# Minibinder variants against a UPF0033 domain-containing protein

The target is a UPF0033 domain-containing protein.

Target sequence: MKEINVTGLQCTQAVMAVLRELMPMNDNEEIHVTYEEPNARRDIMALIKRRKYNLIKDDKKLLIISK

Starting binder: SERRNMAIIKSLIALAEKADPKRKNLIILVLLAYFGEPSENLEKRLEKFMNEELEGKEREIMKKIIDAVKAGDEKELRKAVEELIKELQ

All structures and binding outcomes here are computed, and none has been measured.

## Ala16→Tyr

According to the structural model, Ala16→Tyr greatly increases binding to the target. The starting binder cannot be placed reliably, whereas the variant settles with Tyr16, on its first helix, against target Met16. An aromatic ring probably offers the methionine a broad surface that alanine cannot. This variant becomes the current lead.

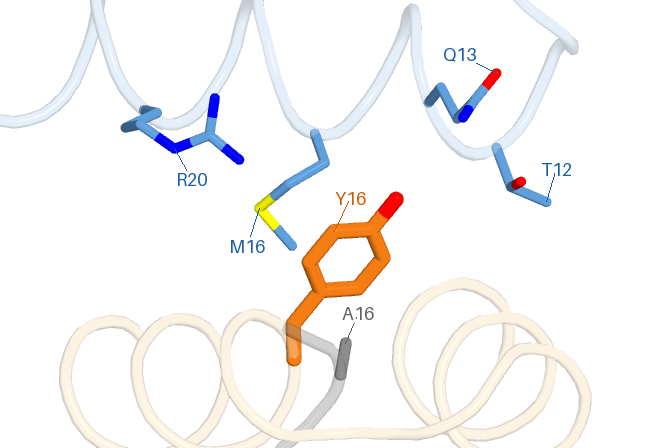
Ala16→Tyr is shown with the old side chain in gray, the new one in orange, and target Thr12, Gln13, Met16 and Arg20 in blue. Each close-up shows one of several predicted models, with close polar atoms joined by dashes; the description keeps to bonds found in a majority of the models.

## Glu2→Lys

Given Glu2→Lys, predicted binding stays about level. The start of helix 1 loses its salt bridge to target Arg51, which gains a hydrogen bond to the backbone of binder Phe35. The salt bridge appears dispensable, and the current lead is unchanged.

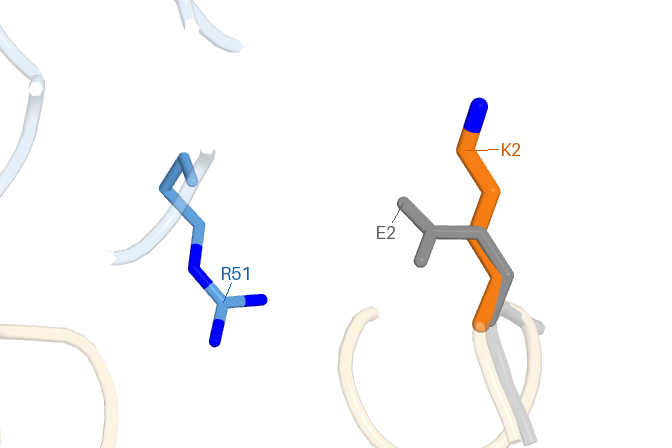
Glu2→Lys is shown with target Arg51.

## Ile13→Glu

Incorporating Ile13→Glu is expected to reduce affinity sharply. Ile13, on helix 1, rests against target Met16, but with glutamate there the binder has no dependable placement. The likely cause is the cost of burying a charge against a nonpolar side chain. Ile13 stays.

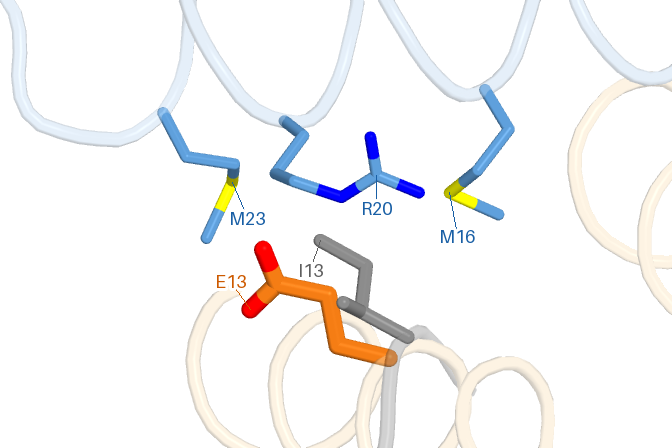
Ile13→Glu is overlaid on the current lead's pose, with target Met16, Arg20 and Met23.

## Glu37→Tyr

It would seem that Glu37→Tyr leaves predicted affinity far lower. Glu37, in the loop after helix 2, lies against target Ala46, and their backbones share a hydrogen bond. The variant finds no convincing binding mode, perhaps because the bulky ring hinders this close approach. It is set aside.

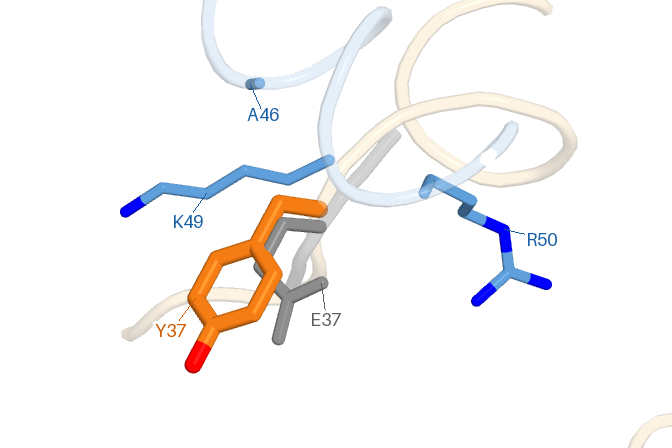
Glu37→Tyr is shown with target Ala46, Lys49 and Arg50.

## Glu37→Lys

The computed effect of Glu37→Lys on binding, judged against the current lead, is a large reduction. The binder's position, including the loop's hold on target Ala46, again becomes uncertain. Target Lys49 and Arg50 are nearby and may repel the added positive charge. Glu37 is retained.

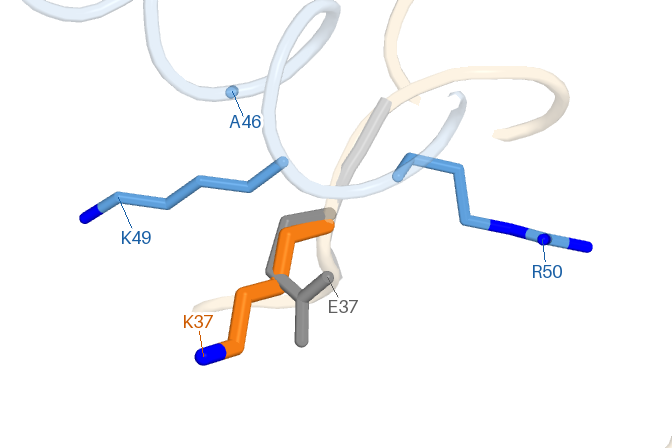
Glu37→Lys is shown with target Ala46, Lys49 and Arg50.

## Lys10→Leu

Applied to the current lead, Lys10→Leu disfavors modelled binding. Lys10, on helix 1, only grazes target Met23, and leucine makes no consistent contact. So small a change in contacts does not explain the decline. Lysine stays.

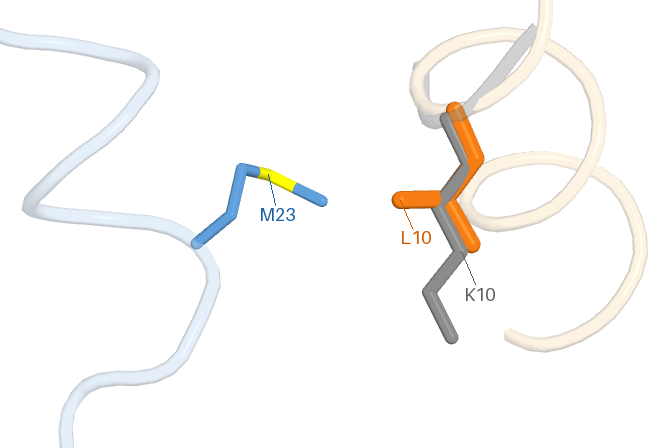
Lys10→Leu is shown with target Met23.

## Ile9→Phe

The structural model indicates that Ile9→Phe increases binding. On helix 1, isoleucine meets only target Met23, while phenylalanine also reaches Leu19, apparently covering more of this hydrophobic patch. Elsewhere, binder Phe35 gains contact with target Met23, and binder Asn41 forms a hydrogen bond to target Arg42. The variant becomes the current lead.

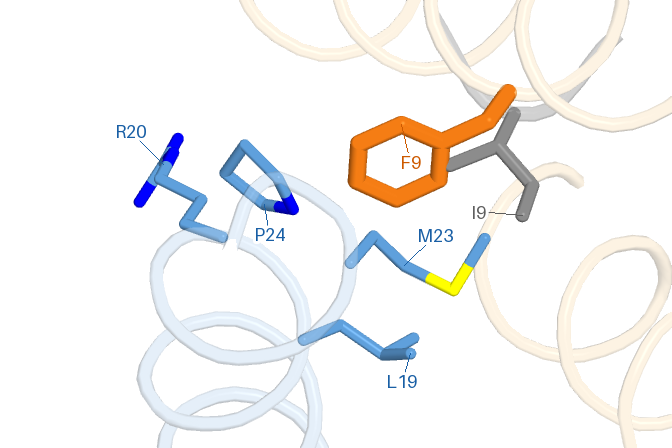
Ile9→Phe is shown with target Leu19, Arg20, Met23 and Pro24.

## Glu74→Asp

Given Glu74→Asp, computed binding stays roughly level. Both acids form a salt bridge from helix 5 to target Arg50, so the shorter side chain seems to reach well enough. The current lead stands.

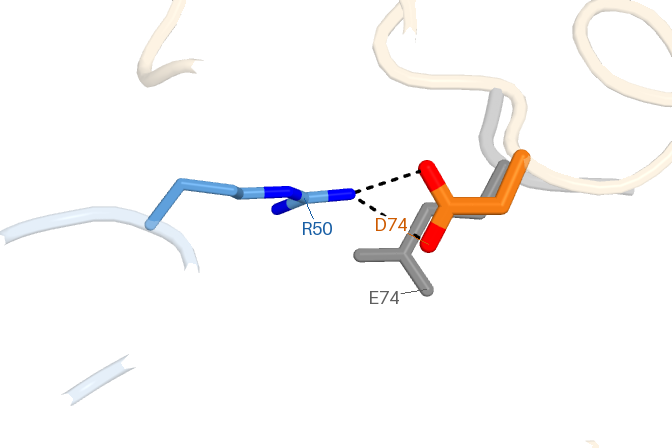
Glu74→Asp is shown with target Arg50.

## Ile13→Leu

Incorporating Ile13→Leu is predicted to boost affinity. Leucine lies against target Met16 just as isoleucine does, while binder Asn41 loses its hydrogen bond to target Arg42. The contacts alone do not explain the gain, though leucine's different branching may suit the helix or the methionine better. Leu13 is carried forward.

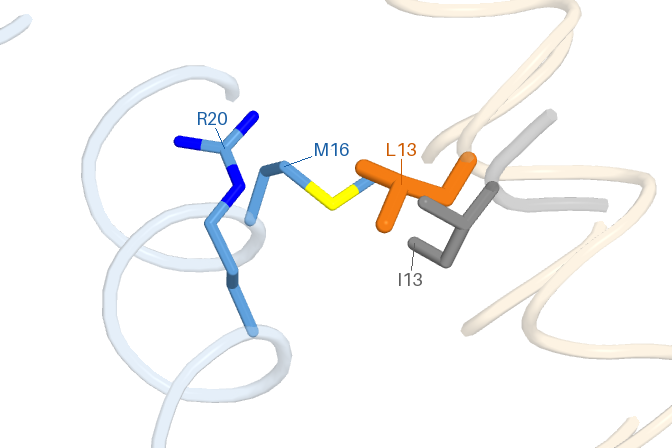
Ile13→Leu is shown with target Met16 and Arg20.

## Tyr16→Ser

Tyr16→Ser appears to leave modelled affinity lower. Where tyrosine leans on target Met16, the small, polar serine scarcely reaches it. This supports the inference that position 16 needs a sizeable packing surface, and Tyr16 is kept.

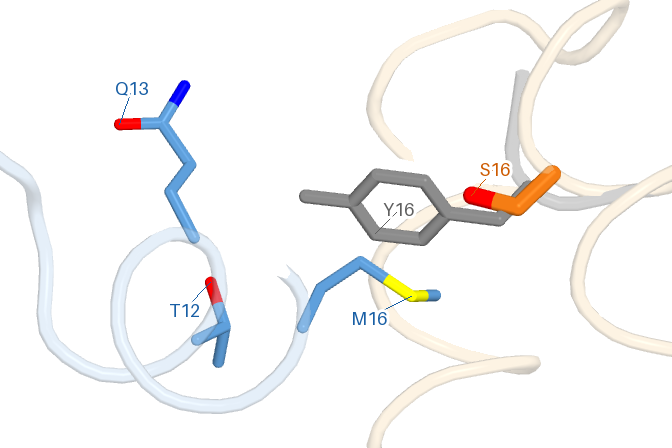
Tyr16→Ser is shown with target Thr12, Gln13 and Met16.

## Leu32→Tyr

The predicted effect of Leu32→Tyr on binding is a large reduction from the current lead. Leu32, on helix 2, contacts target Asp43 and Leu47. Tyrosine trades Leu47 for target Val15 and adds a hydrogen bond to Asp43, but binder Leu31 and Asn41 lose touch with target Leu19 and Arg42, respectively. The larger ring probably displaces its neighbors at a cost one hydrogen bond cannot repay. Leu32 stays.

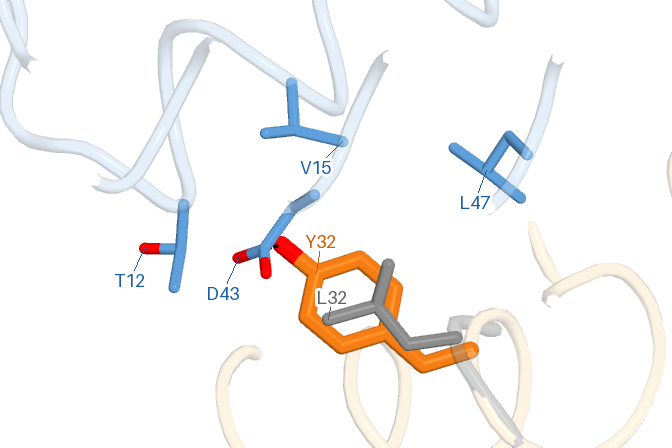
Leu32→Tyr is shown with target Thr12, Val15, Asp43 and Leu47.

## Ile28→Gly + Glu74→Asp

Applied to the current lead, Ile28→Gly + Glu74→Asp favors predicted binding. Ile28, on helix 2, presses on target Thr12, Val15 and Met16, whereas glycine just brushes the first two. Binder Asn25 now hydrogen-bonds to target Thr12, and binder Leu29 and Leu31 meet target Thr12 and Val15, respectively, although binder Leu32 leaves target Leu47. Asp74 keeps the salt bridge to target Arg50.

Since Glu74→Asp alone is neutral in an earlier lead, glycine may be letting the helix sit closer, but it is not tested separately. Both mutations are carried forward.

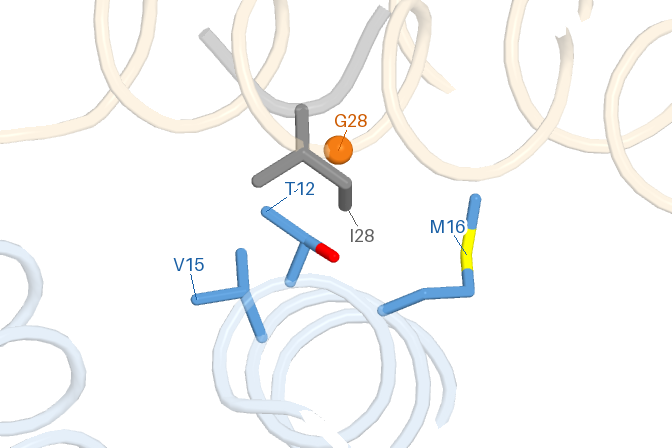
Ile28→Gly is shown with target Thr12, Val15 and Met16.

## Gly36→Tyr

According to the model, Gly36→Tyr greatly decreases binding. This loop glycine skims target Ala46, Leu47 and Arg50. Tyrosine contacts target Val15, Asp43, Ala46 and Leu47, and the backbone of binder Tyr34 gains a hydrogen bond to target Arg50. However, binder Leu32 and Asn41 lose their packing against target Asp43 and Arg42, suggesting that the ring acts as a wedge. Gly36 is retained.

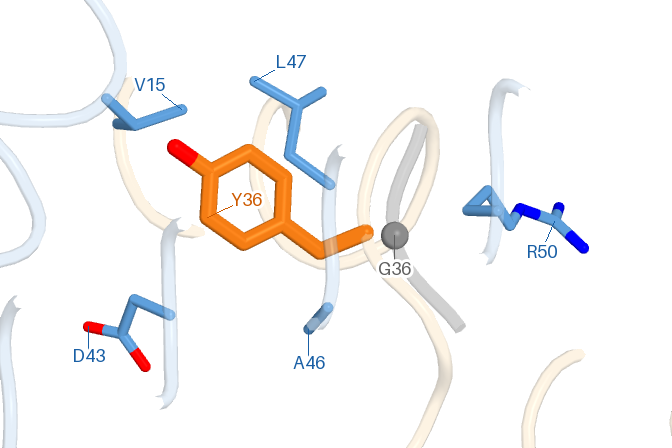
Gly36→Tyr is shown with target Val15, Asp43, Ala46, Leu47 and Arg50.

## Arg3→Glu

Given Arg3→Glu, expected binding stays about level. Neither residue makes lasting contact with the target from this spot on helix 1, which probably explains why reversing the charge matters little. The current lead is unchanged.

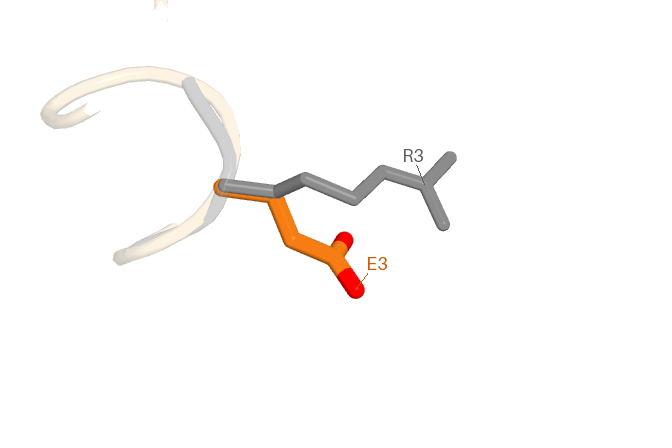
Arg3→Glu is shown with no target residue near enough to draw.

## Glu37→Val

Incorporating Glu37→Val is not predicted to alter affinity appreciably. Valine preserves the backbone hydrogen bond to target Ala46 and the packing against Ala46 and Lys49, and adds contact with target Arg50. In this lead, at least, the position does not seem to need a negative charge. With no clear gain, Glu37 stays.

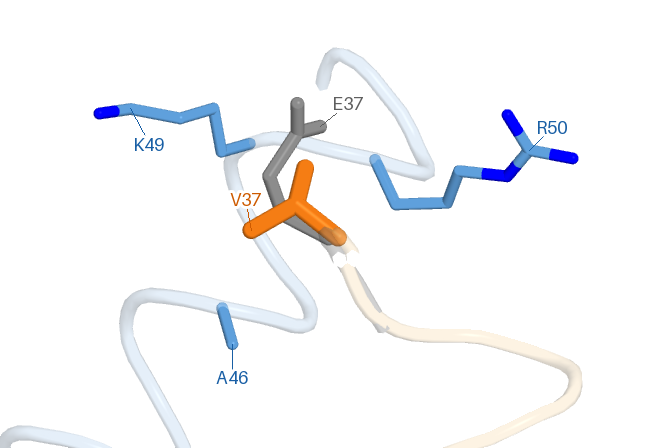
Glu37→Val is shown with target Ala46, Lys49 and Arg50.

## Gly36→Pro

It would seem that Gly36→Pro leaves computed affinity far lower. Proline sits more fully against target Ala46 and Leu47 than glycine does, but distant contacts change. Binder Leu13 shifts from target Met16 to Arg20, binder Glu2 loses its salt bridge to target Arg51, and binder Asn25 loses its hydrogen bond to target Thr12. New contacts from binder Leu32 and the Tyr34 backbone to target Cys11 and Arg51 do not compensate. The rigid ring may reshape the loop and tilt the binder. Glycine is kept.

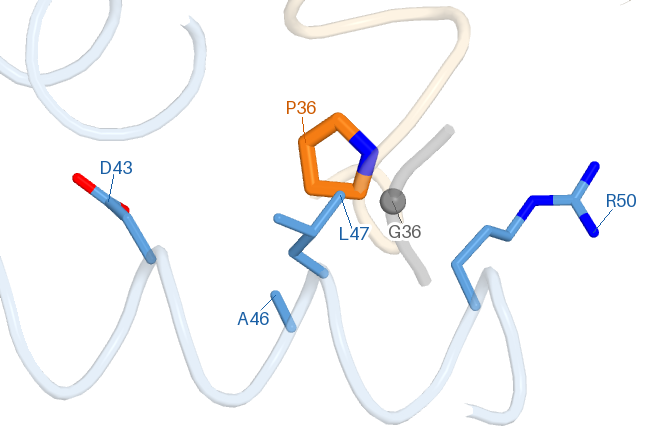
Gly36→Pro is shown with target Asp43, Ala46, Leu47 and Arg50.

## Glu2→Gln

The modelled effect of Glu2→Gln on binding, judged against the current lead, is essentially neutral. Glutamine gives up the salt bridge to target Arg51 and finds no stable partner, again suggesting that this ion pair contributes little. The mutation is not adopted.

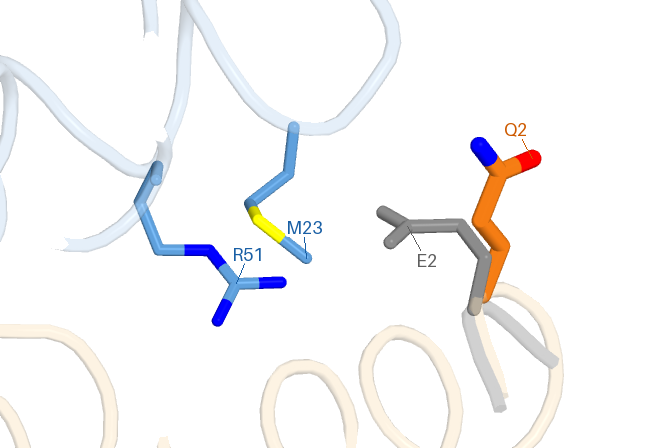
Glu2→Gln is shown with target Met23 and Arg51.

## Ile9→Phe + Ile13→Leu + Ala16→Tyr + Ile28→Gly + Glu74→Asp

The best design combines these five mutations. It is predicted to bind far better than the starting binder, and its interface is modelled with confidence.

Final binder: SERRNMAIFKSLLALYEKADPKRKNLIGLVLLAYFGEPSENLEKRLEKFMNEELEGKEREIMKKIIDAVKAGDDKELRKAVEELIKELQ

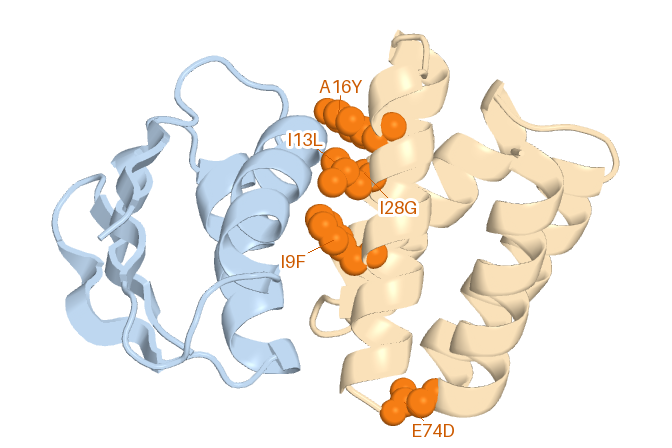
The final complex is shown with the target in pale blue, the binder in pale orange and the mutated side chains as orange spheres.

## What the target wants from a binder

The predictions favor hydrophobic cover for the target helix bearing Val15, Met16, Leu19 and Met23. On the binder, that means aromatic rings at positions 9 and 16 and leucine at 13, supported by Met6, Leu31, Leu32 and Phe35. They also favor leaving room, with glycine at 36 and probably at 28, near the hydrogen bond from binder Asn25 to target Thr12.

Along the target's other contacted helix, binder position 37 makes a backbone hydrogen bond to Ala46 and accepts glutamate or valine. Either acid at binder position 74 pairs with target Arg50, and binder Arg45 pairs with target Asp43, though it also lies near the like-charged target Arg42. Charge at binder positions 2 and 3 appears to matter little.

The predictions disfavor glutamate at binder position 13, small residues at 16, leucine at 10, tyrosine at 32, 36 or 37, proline at 36 and lysine at 37. A larger side chain appears to help where it extends hydrophobic packing without dislodging the packing around it.